# Fitting a helical minibinder to the loops of a DUF2808 protein

The site on this target, a DUF2808 domain-containing protein from Cyanobacteriota, is made mostly of loops, where exposed backbone and hydrophobic side chains lie among charged ones. A binder has to cover the greasy patches while replacing the hydrogen bonds that the polar groups would otherwise make with water.

Target sequence: MKRLQQLSQALMAGILALGVGASAANSPSAQAVQLSGGRTSFGVPFQLGESRTTQASVRFRGATYYFTFDLPKTATQPLHRVTIQQQRGILVEFDSARTKAYLNREPKQTSKLGEVKVNPSTQEVDIVFDPPIQPGQTVTVGIGPFENPSLAGVYQFAVKAYPQGSQPQEQFLGYGPLRFFDAR

Starting binder, with 68 residues and three helices: MSLIARAQELLERAKRAMPPEDLEEFLEAYDRMRNRVLASDDADKEEGMRRLYREMNRFYDEYERRRR

The predicted pose of the binder on its target:
């Protein structure tokens, strides 16, 4: 009993510091995007703001998970692509056809999407913006699970952004938490 | 049925069969193995996820056998 709690706490801290920290370490390296390697970057760091779900009950069907961030006016390139990857628990399956985006916190200001792909093994959602989103916009991306997780708790989603251009350098925006509750 | 859907079914069985502390250990083992798969080369991820499901299913079957 004490060993399981200690191991679980060490794993949570270790996962956040080591596995997820490796992603964060990559993000600081991506922030040094002025490298001479010719890779395209946003030129400035930015982070995920809000994450939310429209429905928080476990096993609920038809929820949408929203992730919002500001693309800085000082970014040197438009936003071309975003990826969203669940980082904890048994994976939720996403319906690529339910993917949407809108700008400036205005759901009627839709952003047109190009290709949307969901990796069947990892459920990473890969979203292309066509046209790319210009600097200075507030971006909200919505992804649609077929069904909410079966287990209550906090789920973490890693969000990465990719600039328009050749050899784009990813920018890790952080983790978006979503909390799910047992249904009543 | 997809591997993701099969893993969800396994979770539902585990929730019914395991007390909370054992369920937590089961889920932490799943997370550790999945993190190992996610850290692997892209070409290995599909097979890695298949192996993960098989190993977690084996763990569950052994847990059920010992509990009975």
């Amino acid at each position: 009993m004490k060993r399981l709690q200690q191991l679980s706490q060490a794993l949570m801290a270790g996962i956040l510091a080591l596995g997820v920290g490796a992603s964060a370490a990559n993000s600081p390296s991506a922030q040094a995007v002025q490298l001479s390697g010719g890779r395209t970057s946003f030129g400035v760091p930015f982070q995920l703001g809000e994450s939310r779900t429209t429905q928080a009950s476990v096993r609920f069907r038809g929820a949408t998970y929203y992730f919002t961030f500001d693309l800085p006016k000082t970014a040197t390139q438009p936003l071309h692509r975003v990826t969203i990857q669940q980082q904890r628990g048994i994976l939720v399956e996403f319906d690529s056809a339910r993917t949407k985006a809108y700008l400036n916190r205005e759901p009627k200001q839709t952003s047109k999407l190009g290709e949307v792909k969901v990796n069947p093994s990892t459920q990473e959602v890969d979203i292309v913006f066509d046209p790319p989103i210009q600097p200075g916009q507030t971006v909200t991306v919505g992804i649609g699970p077929f069904e909410n997780p079966s287990l209550a708790g906090v789920y973490q989603f890693a969000v990465k952004a990719y600039p328009q251009g050749s050899q784009p350098q990813e920018q890790f925006l952080g983790y978006g938490p979503l909390r799910f509750f047992d249904a009543r | 049925m997809s591997l993701i859907a099969r893993a969800q079914e396994l979770l539902e069985r585990a929730k019914r069969a395991m007390p909370p502390e054992d369920l937590e250990e089961f889920l932490e083992a799943y997370d550790r193995m999945r993190n190992r798969v996610l850290a692997s080369d892209d070409a290995d991820k599909e097979e890695g996820m298949r192996r993960l499901y098989r190993e977690m299913n084996r763990f569950y079957d052994e847990y059920e056998r010992r509990r009975r």

All structures and changes in binding described here come from computer prediction, not laboratory measurement. Each step alters the working design, the best binder up to that point.

## 1. N35L

Binder N35, on helix 2, only grazes target Q87. The flag on N35L is a predicted loss of affinity. The variant has no reliable docked position, which so light a contact does not explain. The asparagine stays.

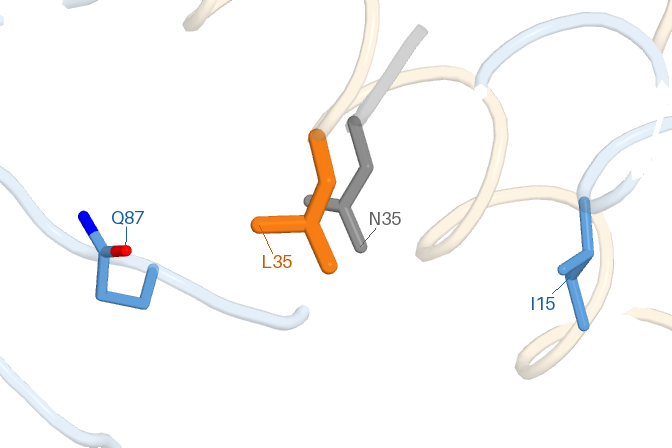
N35L beside target I15 and Q87, with the old side chain in gray, the new one in orange and target residues in blue. Dashes in these pictures mark polar contacts in a single prediction; some don't hold up in repeat predictions, and the text doesn't count them.

## 2. E21D

Binder E21, on helix 2, has no lasting contact with the target. Evaluated with E21D, the binder is predicted to bind about as strongly as the working design. The aspartate also stays clear, while binder E12 gains packing against target S150. Shortening an acid away from the interface probably matters little, and the replacement is not kept.

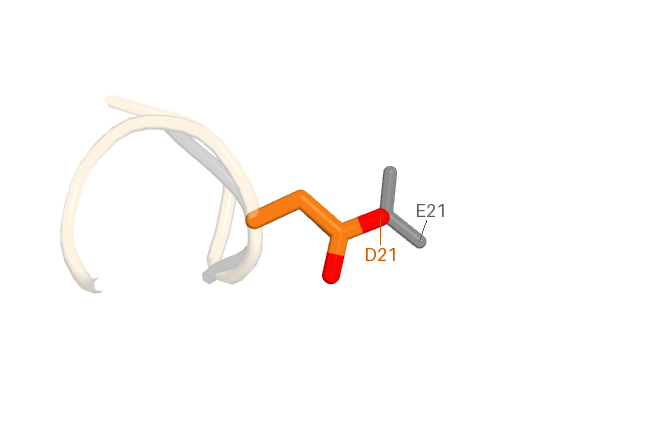
E21D, with the old binder laid onto the new pose and no target residue near enough to draw.

## 3. M49L

Binder M49, on helix 3, rests against target S121. The computed verdict on M49L is that it probably makes a worse binder. No dependable pose emerges. Branched leucine may fit poorly where the longer, more flexible methionine lies, and M49 is retained.

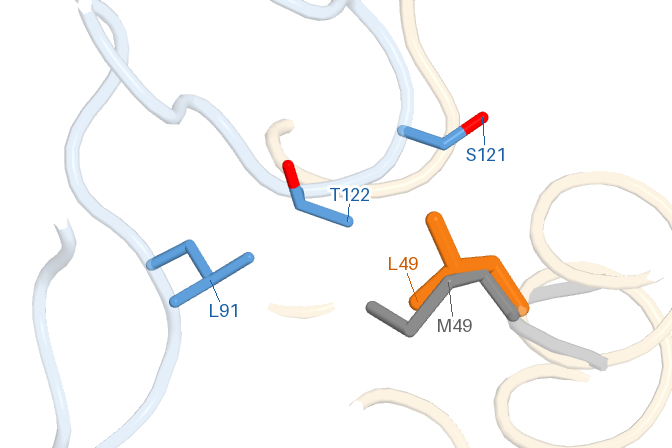
M49L laid onto the earlier design's pose, near target L91, S121 and T122.

## 4. Q8L and D31K

On helix 1, binder Q8 packs against target I90 and hydrogen-bonds to target S150 and the L91 backbone. On helix 2, binder D31 lies against target R88 and hydrogen-bonds to the G89 backbone. Following Q8L and D31K, the target is expected to be bound less well.

The complex cannot be placed with confidence. Leucine has no hydrogen-bonding side chain, and lysine would bring positive charge toward target R88. Either could be responsible, and neither is kept.

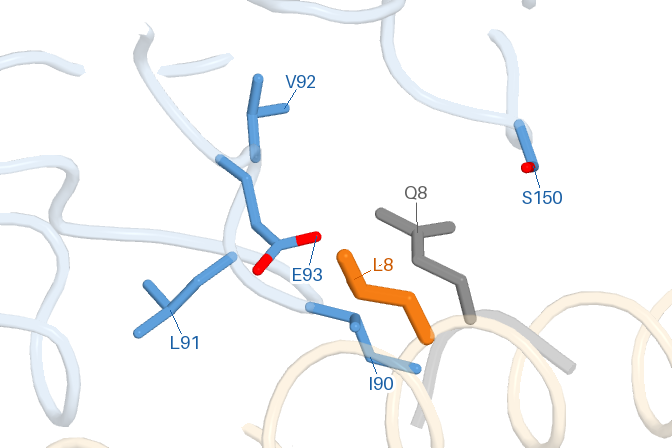
Q8L laid onto the earlier design's pose, among target I90, L91, V92, E93 and S150.

## 5. A5R

Binder A5, on helix 1, just brushes target E93. A5R is flagged for a large predicted gain in affinity and enters the working design.

The pose shifts, and binder Y30 stops packing against target G89. Attraction to target E93 is a tempting explanation, but R5 makes no steady contact in this model, so the contacts leave the gain unexplained.

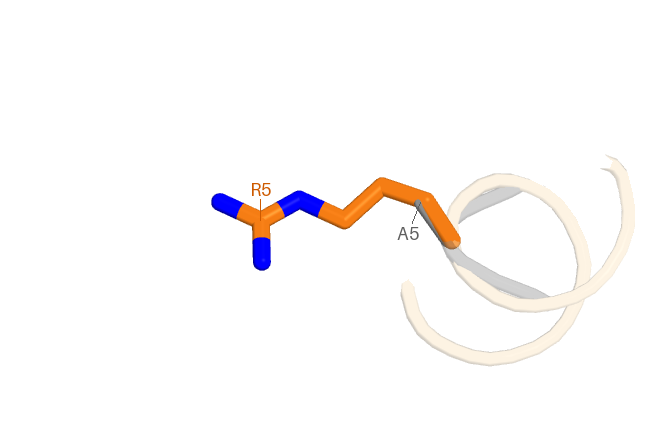
A5R, with the old binder overlaid on the new pose and no target residue within drawing range.

## 6. M49L in the shifted pose

Binder M49 now touches target L91 and S121 only lightly. In this setting, the M49L binder is computed to bind far more weakly than the working design. Again there is no trustworthy pose. Two losses suggest that methionine's shape matters, perhaps for the binder's own packing too, and it stays.

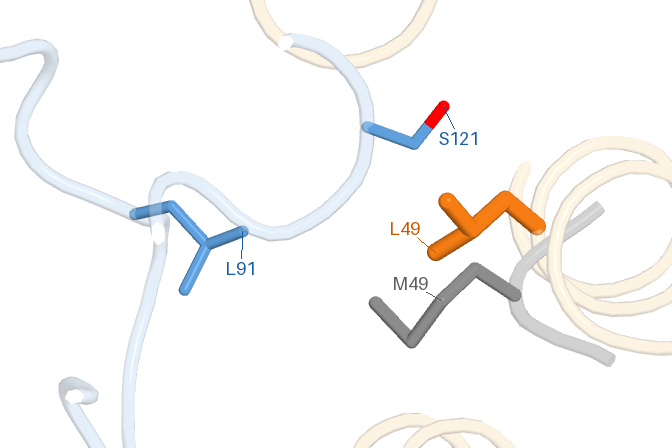
M49L next to target L91 and S121.

## 7. M33R

Binder M33, on helix 2, packs against target L11, M12 and I15, in a hydrophobic stretch near the target's N-terminus. The model marks M33R as probably a far better binder, and it is carried forward.

The arginine has no steady target contact. One inference is that methionine invites a competing interaction with that stretch, which a charged side chain discourages. Losing contacts need not make a design worse.

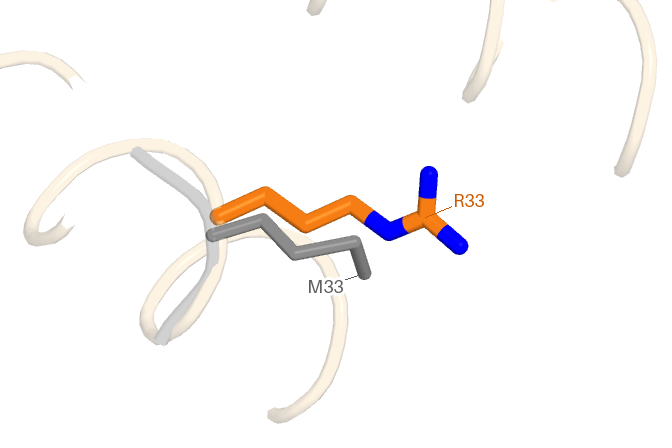
M33R, with the old binder laid onto the new pose and no target residue close enough to show.

## 8. N35D

Binder N35 now hydrogen-bonds to the backbone of target Q87. After N35D, the target is predicted to be held much less well. D35 merely grazes target Q87, and binder D31 loses its packing against target R88. Aspartate lacks asparagine's side-chain hydrogen-bond donor, which may explain the loss in this pose. N35 remains.

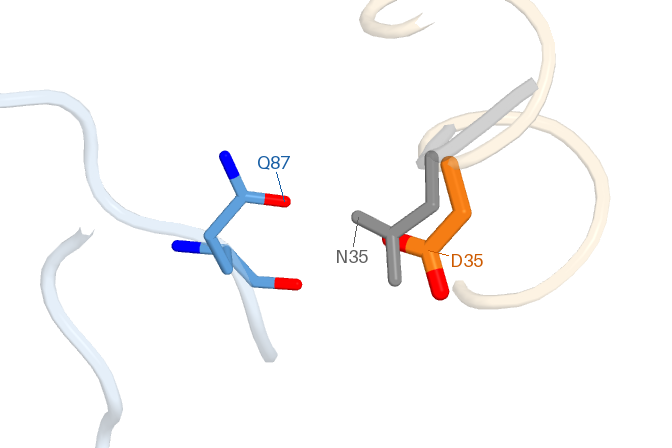
N35D beside target Q87.

## 9. K15I

Binder K15, on helix 1, packs against target L151 and sits near the like charge of target R59. The flag on K15I is a large predicted drop in affinity.

The variant finds no convincing pose, even though it removes an apparent repulsion. Lysine's long, flexible chain may suit this spot better than a stiff, branched one, and it is retained.

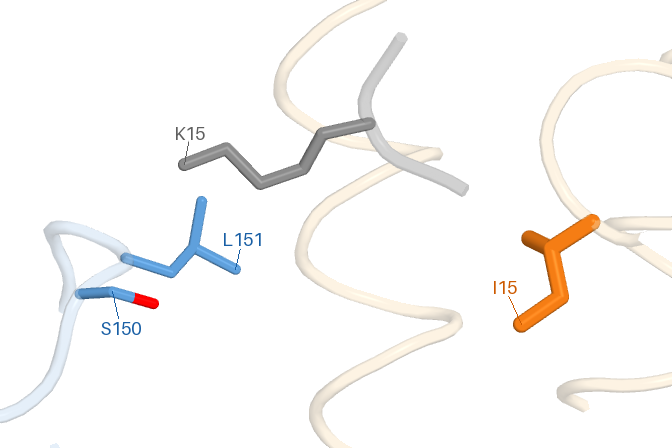
K15I laid onto the earlier design's pose, by target S150 and L151.

## 10. A29L and R34L

Both positions are on helix 2. Binder A29 makes no steady target contact, while binder R34 packs against target Q87 and R88 and hydrogen-bonds to the target backbone at Q87 and G89. With A29L and R34L, the binder is predicted to bind more strongly, and both join the working design.

L29 stays off the target. L34 packs against target R88, without the old hydrogen bonds. Binder Y30 regains target G89, while binder R5 loses a salt bridge it had by now formed with target E93. Removing positive charge beside target R88 may help, as may steadying the helix, but the two replacements cannot be credited separately.

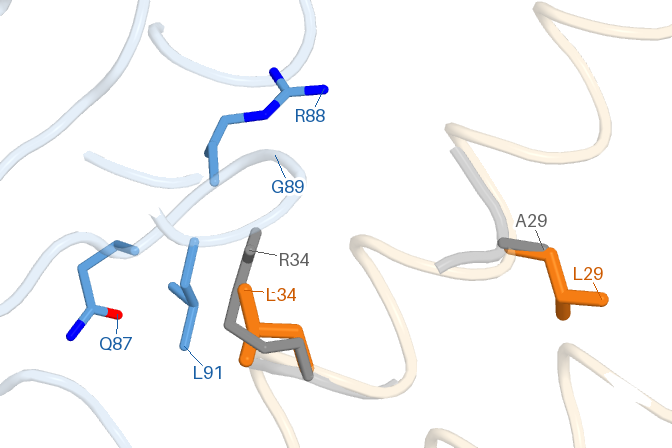
R34L and A29L, with the old binder laid onto the new pose, near target Q87, R88, G89 and L91.

## 11. F26Y

Binder F26, on helix 2, has no persistent contact with the target. By prediction, F26Y probably makes a far worse binder. No reliable pose is found, and interface contacts offer no reason. The added hydroxyl might disturb the binder's own core. F26 stays.

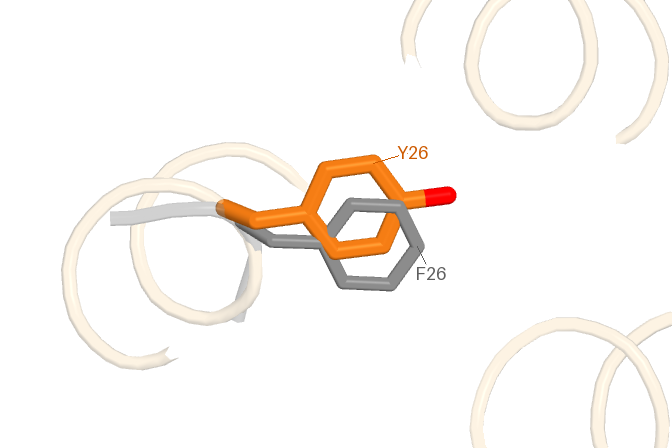
F26Y laid onto the earlier design's pose, with no target residue near enough to appear.

## 12. Q8N and L27Y

Binder Q8 packs against target I90 and hydrogen-bonds to the L91 backbone, while binder L27, on helix 2, packs against target L151. Following Q8N and L27Y, the target is expected to be bound about as well as before.

N8 preserves both interactions, suggesting that a shorter amide can serve. Y27 only skims target L151, which binder E12 now packs against. Binder Y30 loses target I90, and binder K15 leaves target R59 and its hydrogen bond to the S150 backbone. These changes may offset one another, and the pair is not adopted.

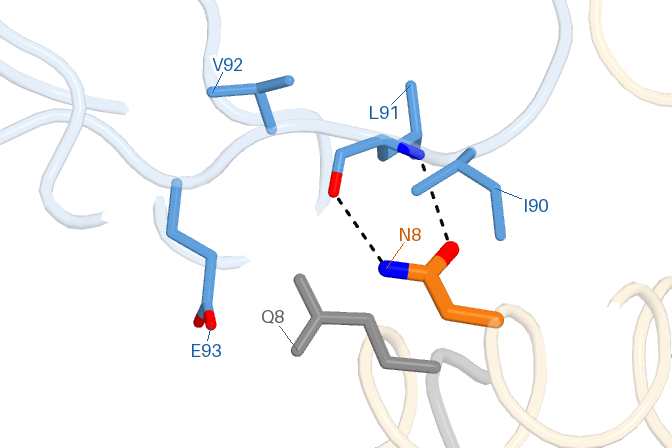
Q8N among target I90, L91, V92 and E93.

## 13. D31H and F59I

Binder D31 packs against and forms a salt bridge with target R88, and hydrogen-bonds to the target's G89 backbone. Binder F59, on helix 3, has no steady target contact. Together, D31H and F59I are flagged for a predicted loss of affinity and are dropped.

H31 keeps the hydrogen bond and packs against target R88 and G89, but the salt bridge passes to binder E28. Binder L34 moves from target R88 to L91, and binder K15 loses its bond to the target's S150 backbone. As in step 4, losing the acid at 31 is a plausible cause, though I59, still off the target, could alter the binder's core.

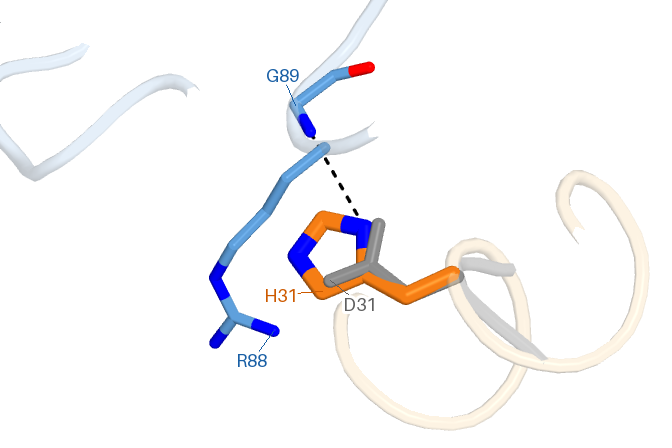
D31H, with the old binder overlaid on the new pose, beside target R88 and G89.

## 14. N35L in the current design

Binder N35 is back to grazing target Q87. Evaluated here, the N35L binder is predicted to bind about as strongly as the working design.

L35 also just grazes target Q87. Binder R5 regains its salt bridge with target E93, and binder K15 moves away from target R59. With no hydrogen bond to lose, leucine may cost little here, though the contrast with step 1 remains unexplained. It is not kept.

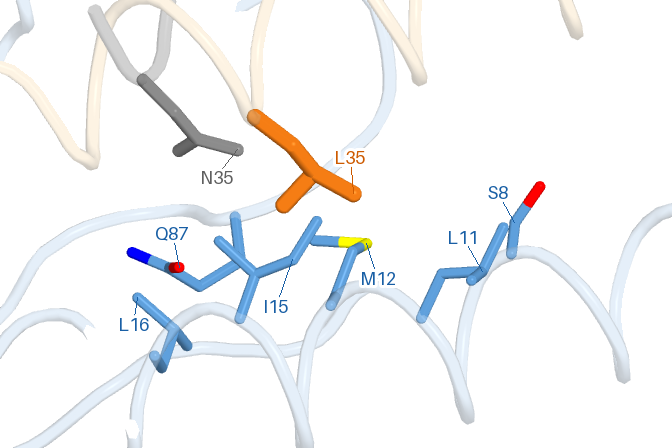
N35L with target S8, L11, M12, I15, L16 and Q87.

## 15. R5M and E24F

Binder R5 makes only glancing contact with target E93, and binder E24, on helix 2, has no steady target contact. The computed reading of R5M with E24F is probably a far worse binder.

No credible pose remains. Both replacements trade charge for hydrophobic surface, which might invite competing arrangements, but their effects cannot be separated. Neither is retained.

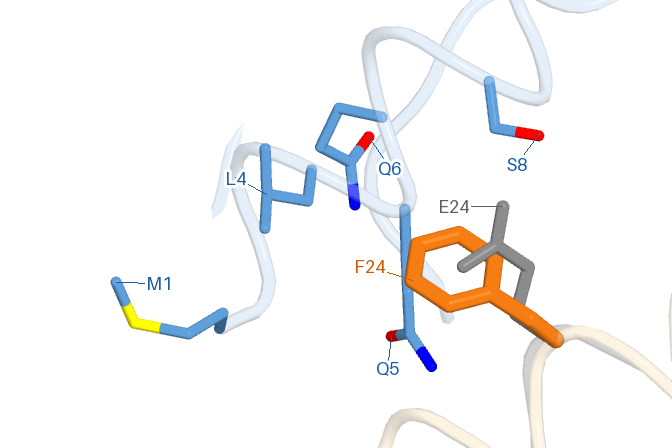
E24F laid onto the earlier design's pose, near target M1, L4, Q5, Q6 and S8.

## What the target wants from a binder

The best design comes from step 10 and carries A5R, A29L, M33R and R34L. It is predicted to bind far better than the start, with a confidently modelled interface.

Final sequence: MSLIRRAQELLERAKRAMPPEDLEEFLELYDRRLNRVLASDDADKEEGMRRLYREMNRFYDEYERRRR

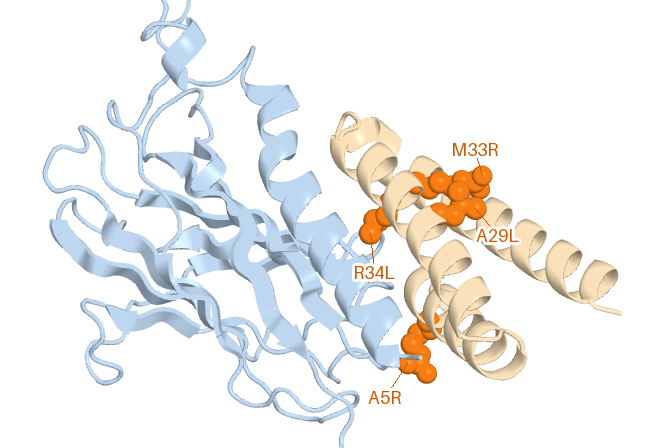
The final complex, with the target in pale blue, the binder in pale orange and side chains that differ from the start as orange spheres.

The predictions favor hydrophobic cover for the target's loops. Binder I4 lies against target L91, E93 and Q123, L11 against target I90, Y30 against target G89 and I90, and L27 against target L151. Binder L34 meets target R88, L38 meets target Q85, Q87 and T122, and K45, E46 and M49 rest against target S121 or T122. Several of these positions were never varied, so their importance is inferred from the pose.

Around that packing, the models favor an amide at binder position 8 for the target's L91 backbone, and acids at 12 and 31 facing target R59 and R88. They also prefer flexible lysine at 15, phenylalanine at 26, methionine at 49, and arginine at 5 and 33, although neither arginine holds a steady contact in the final model.

The predictions disfavor aspartate at binder position 35, isoleucine at 15, tyrosine at 26 and leucine at 49. More tentatively, they argue against giving up the acid at 31 or exposing hydrophobic side chains that could attract the target's N-terminal stretch.